# Side-chain requirements of a minibinder against a Streptomyces NUDIX hydrolase

The starting design was an 82-residue helical minibinder, modelled against a Streptomyces NUDIX hydrolase, or possibly one domain of it. All structures and binding outcomes described here were computed, not measured.

Target sequence: MNEQLQRLASYGLACRDGNILMARIGPSSKDDHGKWMLPGGKVEHGEHPRATVIREFKEETGYDITVGPLLDFDAEHRLLTNGTDLHAVFALYEVEITGGTLTPTGHGSVDTCTWHPTPTLTTLPILPPIREMLGRLLPESR

Starting design: MTIKEKKEKIEILADKLKANPQDIKIKIAIYRLRQEVKGLEAASGSEEHKALYRRFIELKFELVRNPNPELKKERDEIDDKL

Modelled complex:
Amino acid sequence: MNEQLQRLASYGLACRDGNILMARIGPSSKDDHGKWMLPGGKVEHGEHPRATVIREFKEETGYDITVGPLLDFDAEHRLLTNGTDLHAVFALYEVEITGGTLTPTGHGSVDTCTWHPTPTLTTLPILPPIREMLGRLLPESR
Amino acid sequence: MTIKEKKEKIEILADKLKANPQDIKIKIAIYRLRQEVKGLEAASGSEEHKALYRRFIELKFELVRNPNPELKKERDEIDDKL
């Protein structure tokens, strides 16, 4: 019997000196542990997706940000190992870091954040909808 | 900004990118301007051009409901035509 889960998530694309900030999914996710995405996370009930990306960026990376335009959106629909029928929608925003320092954290579902040169992304195990969005924006990352 | 002005800005940014190829912010700015131009050119284009752009937008929303490879391929092919 499949439980159905629909979620909206919001992510931020931060750029510095030819690098983008990536986040690795931690062991709490059996299906996605060790895969990379962008800092961000689940939009809470009543929360605007722009507010989500500010909150999650601070929690996951230690950085303060301002949120620019919505760059893209995408989705995935798949059956998870635990039987959950997941329908996830992803919003991607451009963001600018305005303060803070990168502080390693195990907070939430992310176990690390690191800066990656965009050409090196081709060999990184990135969540498919994130890879597709990045590939349209940054062809070298395919 | 007009279509012409946006295209001129894309050219300026492309030249700046040649001088600084690692500047991701310039790449993103070019991407955004190109998407804006596609919408504006379709709005003032033939009925066939308008229909392609409408299908492109409808596919983006259909892919939220039903993210499958064949629809992704159609979206990308239309994007290339635009």

The binder's helix 2, from I24 to R32, lay across the target's strand residues L13, C15 and L71 and its R136–E140 segment. Helix 3 met target F73 and V89, and the following loop placed P67 over target A75–H77. Helix 4 brought K72 and R75 toward target E132 and R136, respectively. Each round mutated the best design so far and was judged against it.

## 1. Y31N and K60R

Binder Y31 rested against target R136 and L137, and binder K60 against target F73. Once Y31N and K60R were in the sequence, predicted affinity was far lower, and both were discarded. The binder settled differently, with both new side chains hydrogen-bonding to the backbone of target R136, while binder F61 left target F73. Losing the ring's broad surface may have unseated helix 2, although K60R could have contributed.

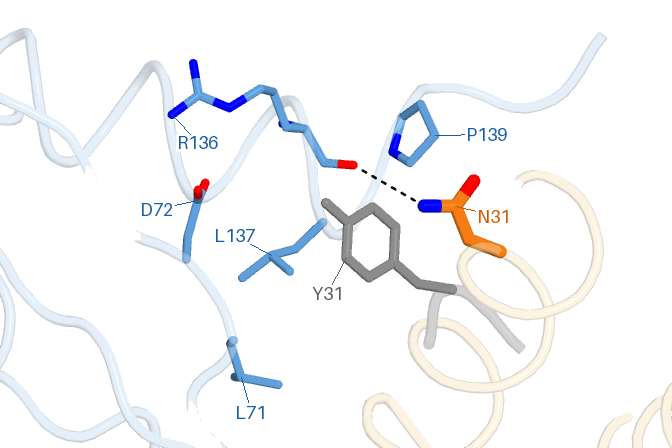
Y31N near target R136, L137 and P139, with the old side chain gray, the new one orange and target residues blue. Each close-up shows one of several predicted models, with close polar atoms joined by dashes; only those that persist from model to model count as bonds in the text.

## 2. K25R and P67F

Binder K25 formed a salt bridge with target E96, and P67 lay over target A75, E76 and H77. K25R with P67F probably impaired binding, and neither was kept. R25 traded the bridge for a hydrogen bond to the backbone of target C15, while F67 retained proline's neighbors. The lost charge pair or a less rigid loop could account for the decline.

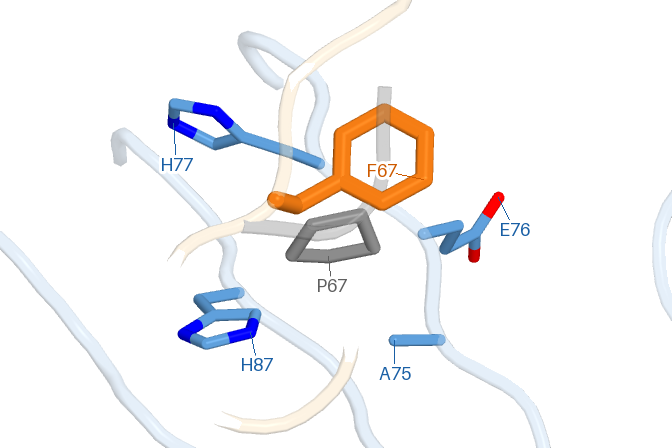
P67F beside target A75, E76 and H77, with the old binder superposed on the new pose.

## 3. K25F and P67D

The same positions, facing target E96 and A75–H77, next received K25F and P67D. The predicted effect was highly unfavorable, and the pair was rejected. No reliable placement of the binder emerged. Phenylalanine cannot form a salt bridge, and aspartate would bring negative charge near target E76, so either might have been responsible.

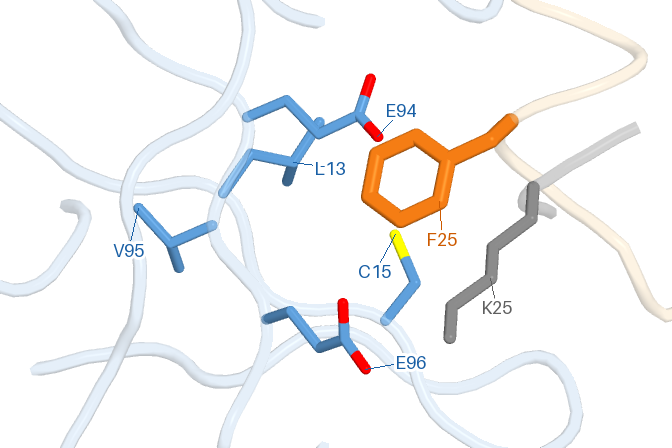
K25F with target L13, C15, E94 and E96.

## 4. I24L and R65E

I24L altered a binder residue nestled among target C15, G18, N19, T118 and L138, while R65E altered one that only grazed target H87. Predicted affinity went down, and both were dropped. L24 no longer reached target L138, and E65 stayed peripheral, but binder F61 lost target F73. Leucine's different branching may have fitted less well, though the charge reversal could also have mattered.

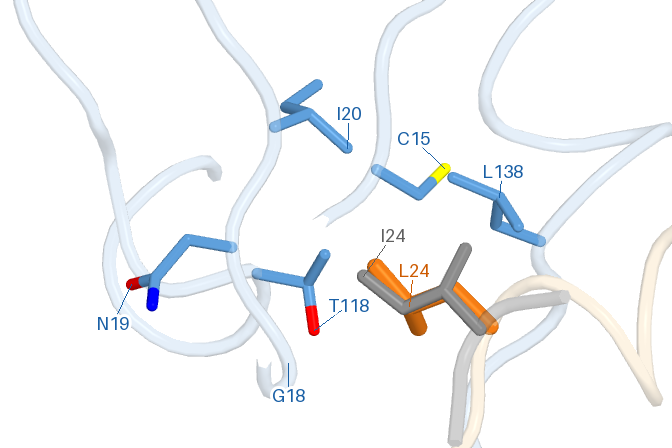
I24L among target C15, G18, N19, T118 and L138.

## 5. R75H

R75H replaced a binder arginine lying near another positive charge, target R136. This variant was predicted to bind more tightly and became the best design so far. H75 made no lasting target contact, so relief of repulsion by a mostly uncharged side chain was a plausible explanation. Binder K60 also gained a salt bridge with target D72 and a hydrogen bond to the target's F73 backbone.

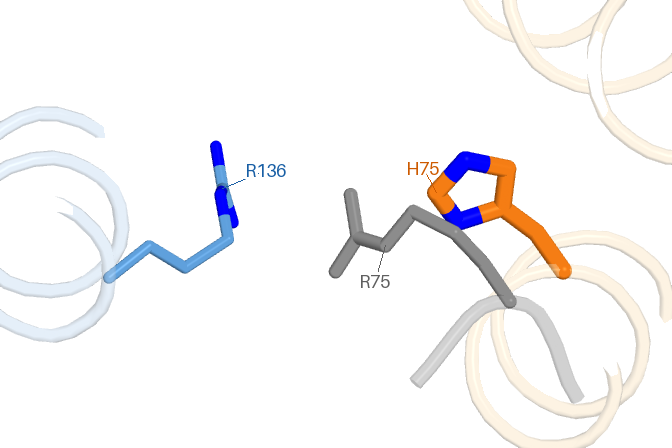
R75H and target R136.

## 6. L63V and V64L

Binder L63 brushed target A75, while V64 sat against target F73 and V89 and hydrogen-bonded to the target's H87 backbone. The L63V/V64L form was predicted to perform on a par with the R75H design, which was retained. V63 remained marginal, and L64 exchanged target V89 for D74 while preserving the F73 contact and the hydrogen bond. These conservative changes seemed to redistribute contacts without net benefit.

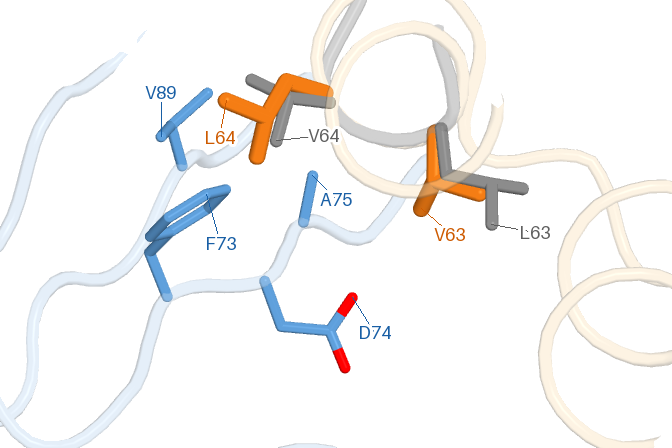
V64L and L63V beside target F73, D74, A75 and V89.

## 7. A51K and R54K

A51K and R54K changed helix 3 residues with no persistent target contact. With both in place, predicted affinity was essentially unchanged, and they were not adopted. Neither lysine engaged the target, presumably because both lay outside the interface.

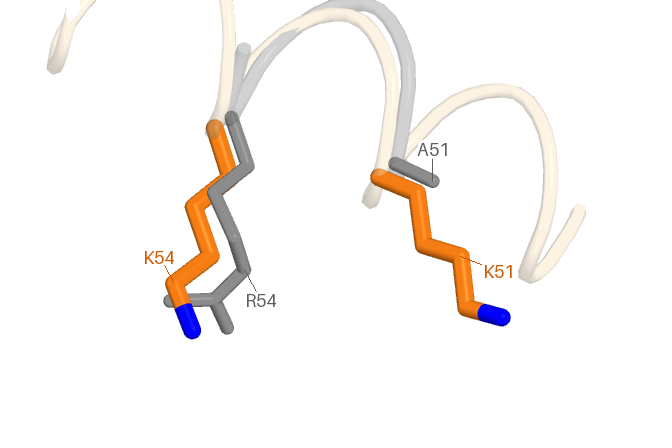
A51K and R54K, with no target residue near enough to be drawn.

## 8. K27E and F61L

In the current design, binder K27 leaned on target L138 and hydrogen-bonded to the target's P139 backbone, and binder F61 met target F73. K27E with F61L probably weakened binding severely, and both were set aside. The complex could not be modelled with confidence. Glutamate might have repelled nearby target E140, and leucine removed an aromatic pairing, but these effects were not separated.

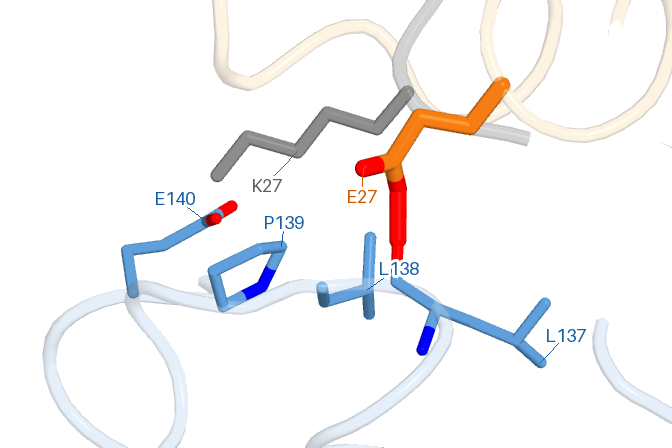
K27E facing target L137, L138, P139 and E140.

## 9. L63V and H75R

L63V again shortened the binder residue skimming target A75, and H75R restored arginine where histidine had no stable partner. The predicted effect was favorable, and this became the best design so far. R75 still lay near target R136 but now formed a salt bridge with target D74. Binder K72 also paired with target D74, and binder D76 with target R136, while binder K60 released target D72.

Because position 75 had reverted, the design differed from the start only by L63V. The faint contacts of V63 with target D74 and A75 did not explain the gain. The smaller residue may have let helix 4 settle where its charges found partners.

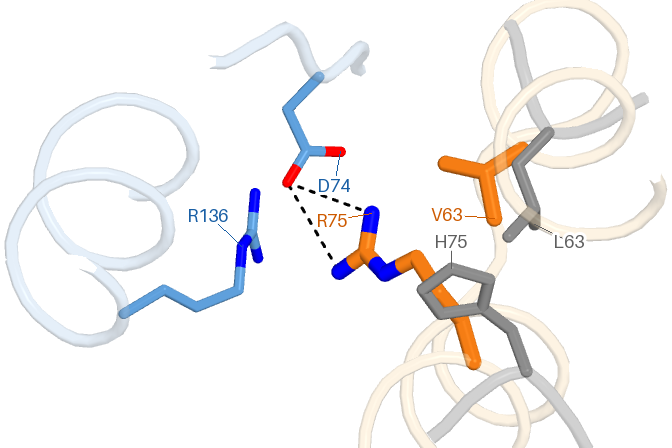
H75R and L63V with target D74 and R136.

## 10. H49Q and V64L

H49Q changed a binder residue away from the target, and V64L one touching target F73, V89 and the H87 backbone. Predicted affinity stayed about level, so the round 9 design stood. Q49 found no partner, and L64 again swapped target V89 for D74 while keeping its other contacts. The site appeared to accept either aliphatic residue.

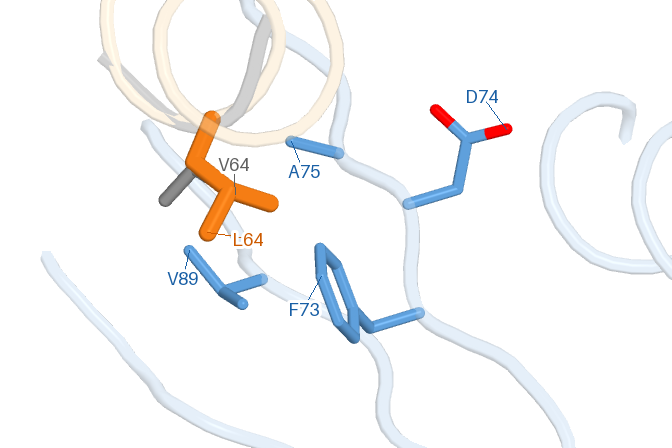
V64L near target F73, D74, A75 and V89.

## 11. Y31F

Y31F removed the hydroxyl from the binder ring lying against target R136 and L137. The variant was predicted to bind much like the best design so far and was not carried forward. F31 kept target L137 but lost R136, and binder I28 gained contact with target L137. The hydroxyl therefore seemed dispensable.

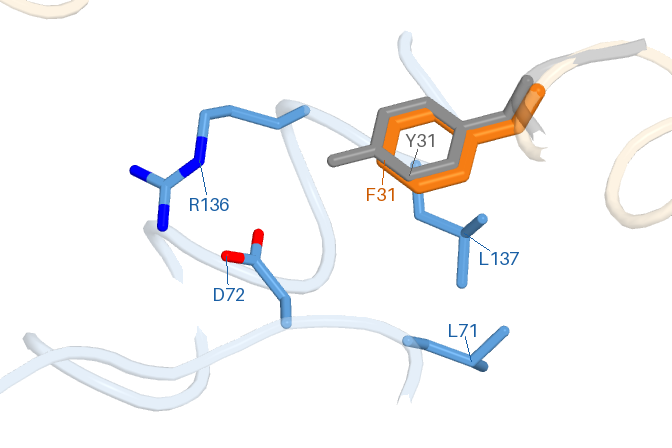
Y31F with target L71, D72, R136 and L137.

## 12. K25L and Y31R

K25L replaced the binder's partner for target E96, and Y31R its ring against target R136 and L137. This form performed far worse in prediction and was discarded. The binder moved, with L25 meeting target C15 and E94, and R31 reaching target L138, P139 and the L137 backbone. Binder K27 lost target L138 and E140. The new contacts apparently could not compensate for losing the ring and salt bridges.

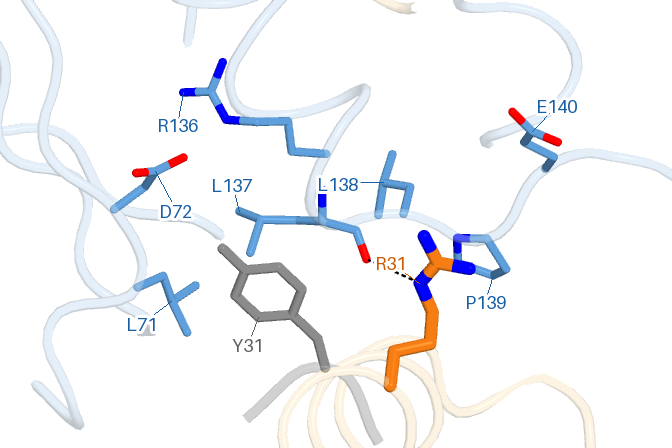
Y31R beside target L71 and the R136–E140 segment.

## 13. R75F

R75F replaced the binder arginine now paired with target D74 and close to target R136. Once it was in the sequence, predicted affinity was lower, and arginine stayed. F75 found no lasting partner, and the bridge from binder D76 to target R136 disappeared. Together with round 5, this suggested that arginine was useful here only when an acidic partner offset the repulsion.

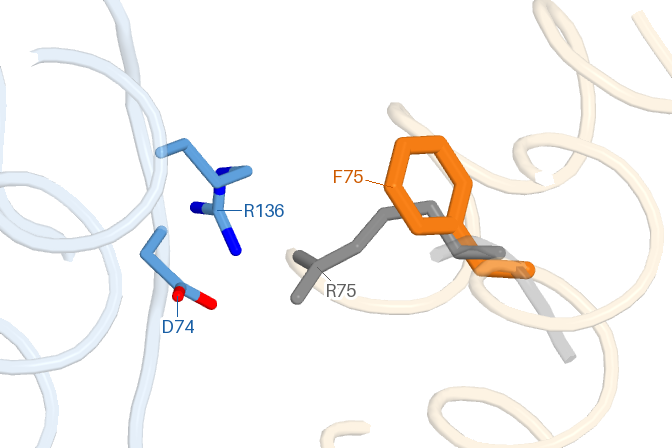
R75F with target D74 and R136.

## 14. K72I

Binder K72 formed salt bridges with target D74 and E132 and a hydrogen bond to the target's A75 backbone. K72I probably impaired binding and was rejected. Isoleucine merely brushed target A75, and binder D76 again lost target R136. A short hydrocarbon side chain seemed ill suited to this acidic patch.

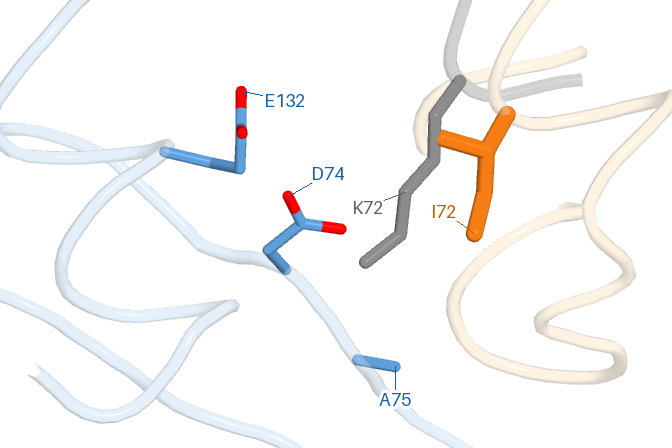
K72I near target D74, A75 and E132.

## 15. R65F

R65F changed a binder residue in only glancing contact with target H87. Its predicted effect was unfavorable, and it was dropped. F65 was equally peripheral, so its own contacts did not explain the result. Binder D76 lost target R136 and, as in round 4, binder F61 lost target F73, hinting at an indirect role for R65.

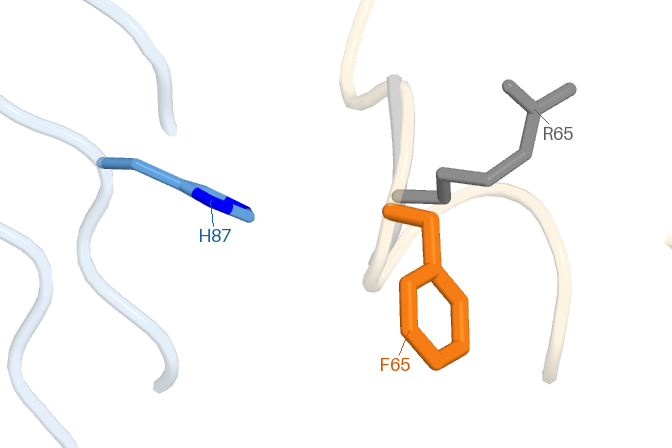
R65F and target H87.

## 16. R32F and D76H

Binder R32 lay along target P69 and L71, and binder D76 paired with target R136. With R32F and D76H, predicted affinity fell sharply, and neither was retained. The binder had no dependable modelled position. A rigid ring may have fitted poorly where a flexible chain had lain, or the missing negative charge may have left target R136 repelling binder R75.

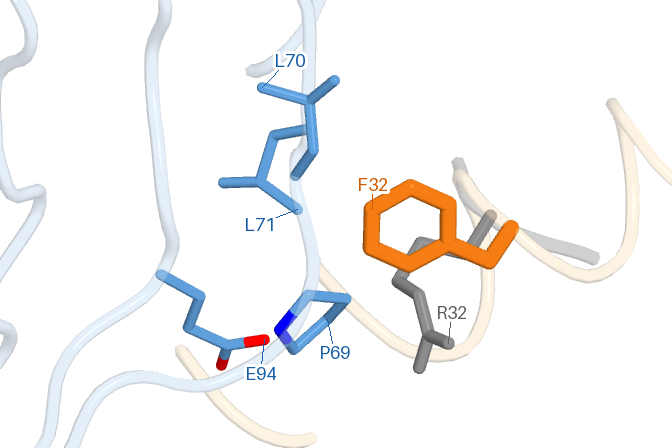
R32F near target P69, L71 and E94, with the variant superposed on the earlier design's pose.

## 17. Y31L and K72Y

Y31L replaced the binder ring against target R136 and L137, and K72Y the lysine bridging target D74 and E132. The variant was predicted to bind much more loosely and was set aside. L31 retained only target L137, and binder I28 lost target L13 and E94. Y72 hydrogen-bonded to target D74 and the A75 backbone but could not form salt bridges. Both the lost charge and the smaller surface at position 31 may have contributed.

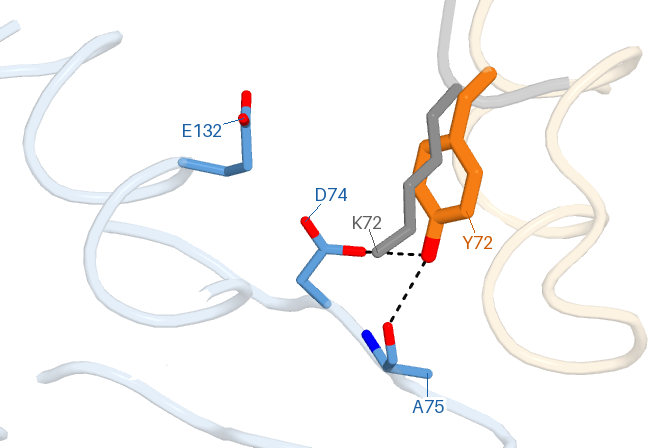
K72Y with target D74, A75 and E132.

## 18. Y31S and V64T

Y31S shrank the binder residue against target R136 and L137, while V64T added polarity beside target F73 and V89. This form was predicted to perform far worse than the best design so far and was discarded. In a displaced binder, S31 scarcely reached the target, and T64 moved to target E132, abandoning the H87 backbone bond. Weakening two separate nonpolar contacts together probably let the binder slide.

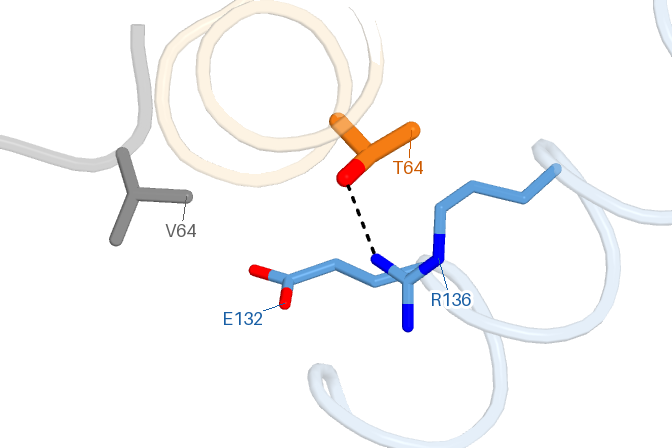
V64T with target E132 and R136, the old binder superposed on the new pose.

## The resulting design and what the target wants

The best design overall came from round 9. It differed from the start only by L63V, yet had a confidently modelled interface and was predicted to bind far better.

Final design: MTIKEKKEKIEILADKLKANPQDIKIKIAIYRLRQEVKGLEAASGSEEHKALYRRFIELKFEVVRNPNPELKKERDEIDDKL

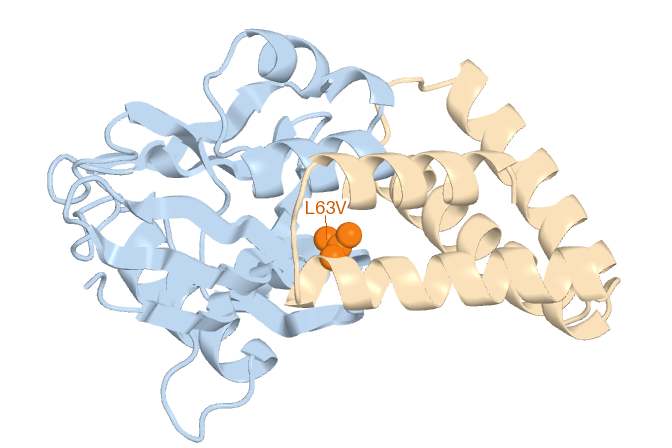
The final complex, with the target pale blue, the binder pale orange and the side chain that differs from the start shown as orange spheres.

On the binder's helix 2, the predictions favored an aromatic residue at position 31, either tyrosine or phenylalanine, against target L137. They supported keeping I24 and I28 on the neighboring nonpolar surface, K25 and K27 opposite target E96 and E140, and R32 along target P69 and L71. This support was weaker, since I28 was never mutated and the others changed only in pairs.

On helix 3, they favored K60 and F61 against target F73, valine or leucine at 64, and valine at 63, with R65 and the loop's P67 left intact. On helix 4, they favored complementary charges: K72 toward target D74 and E132, R75 toward target D74, and D76 toward target R136.

The changes to avoid, by prediction, were hydrophobic replacements of binder R65, K72 or R75, and an arginine left beside target R136 without an acidic partner. On the evidence of paired mutations, it also seemed best to avoid a nonaromatic residue at 31, a polar one at 64, and negative charge at 27 or 67.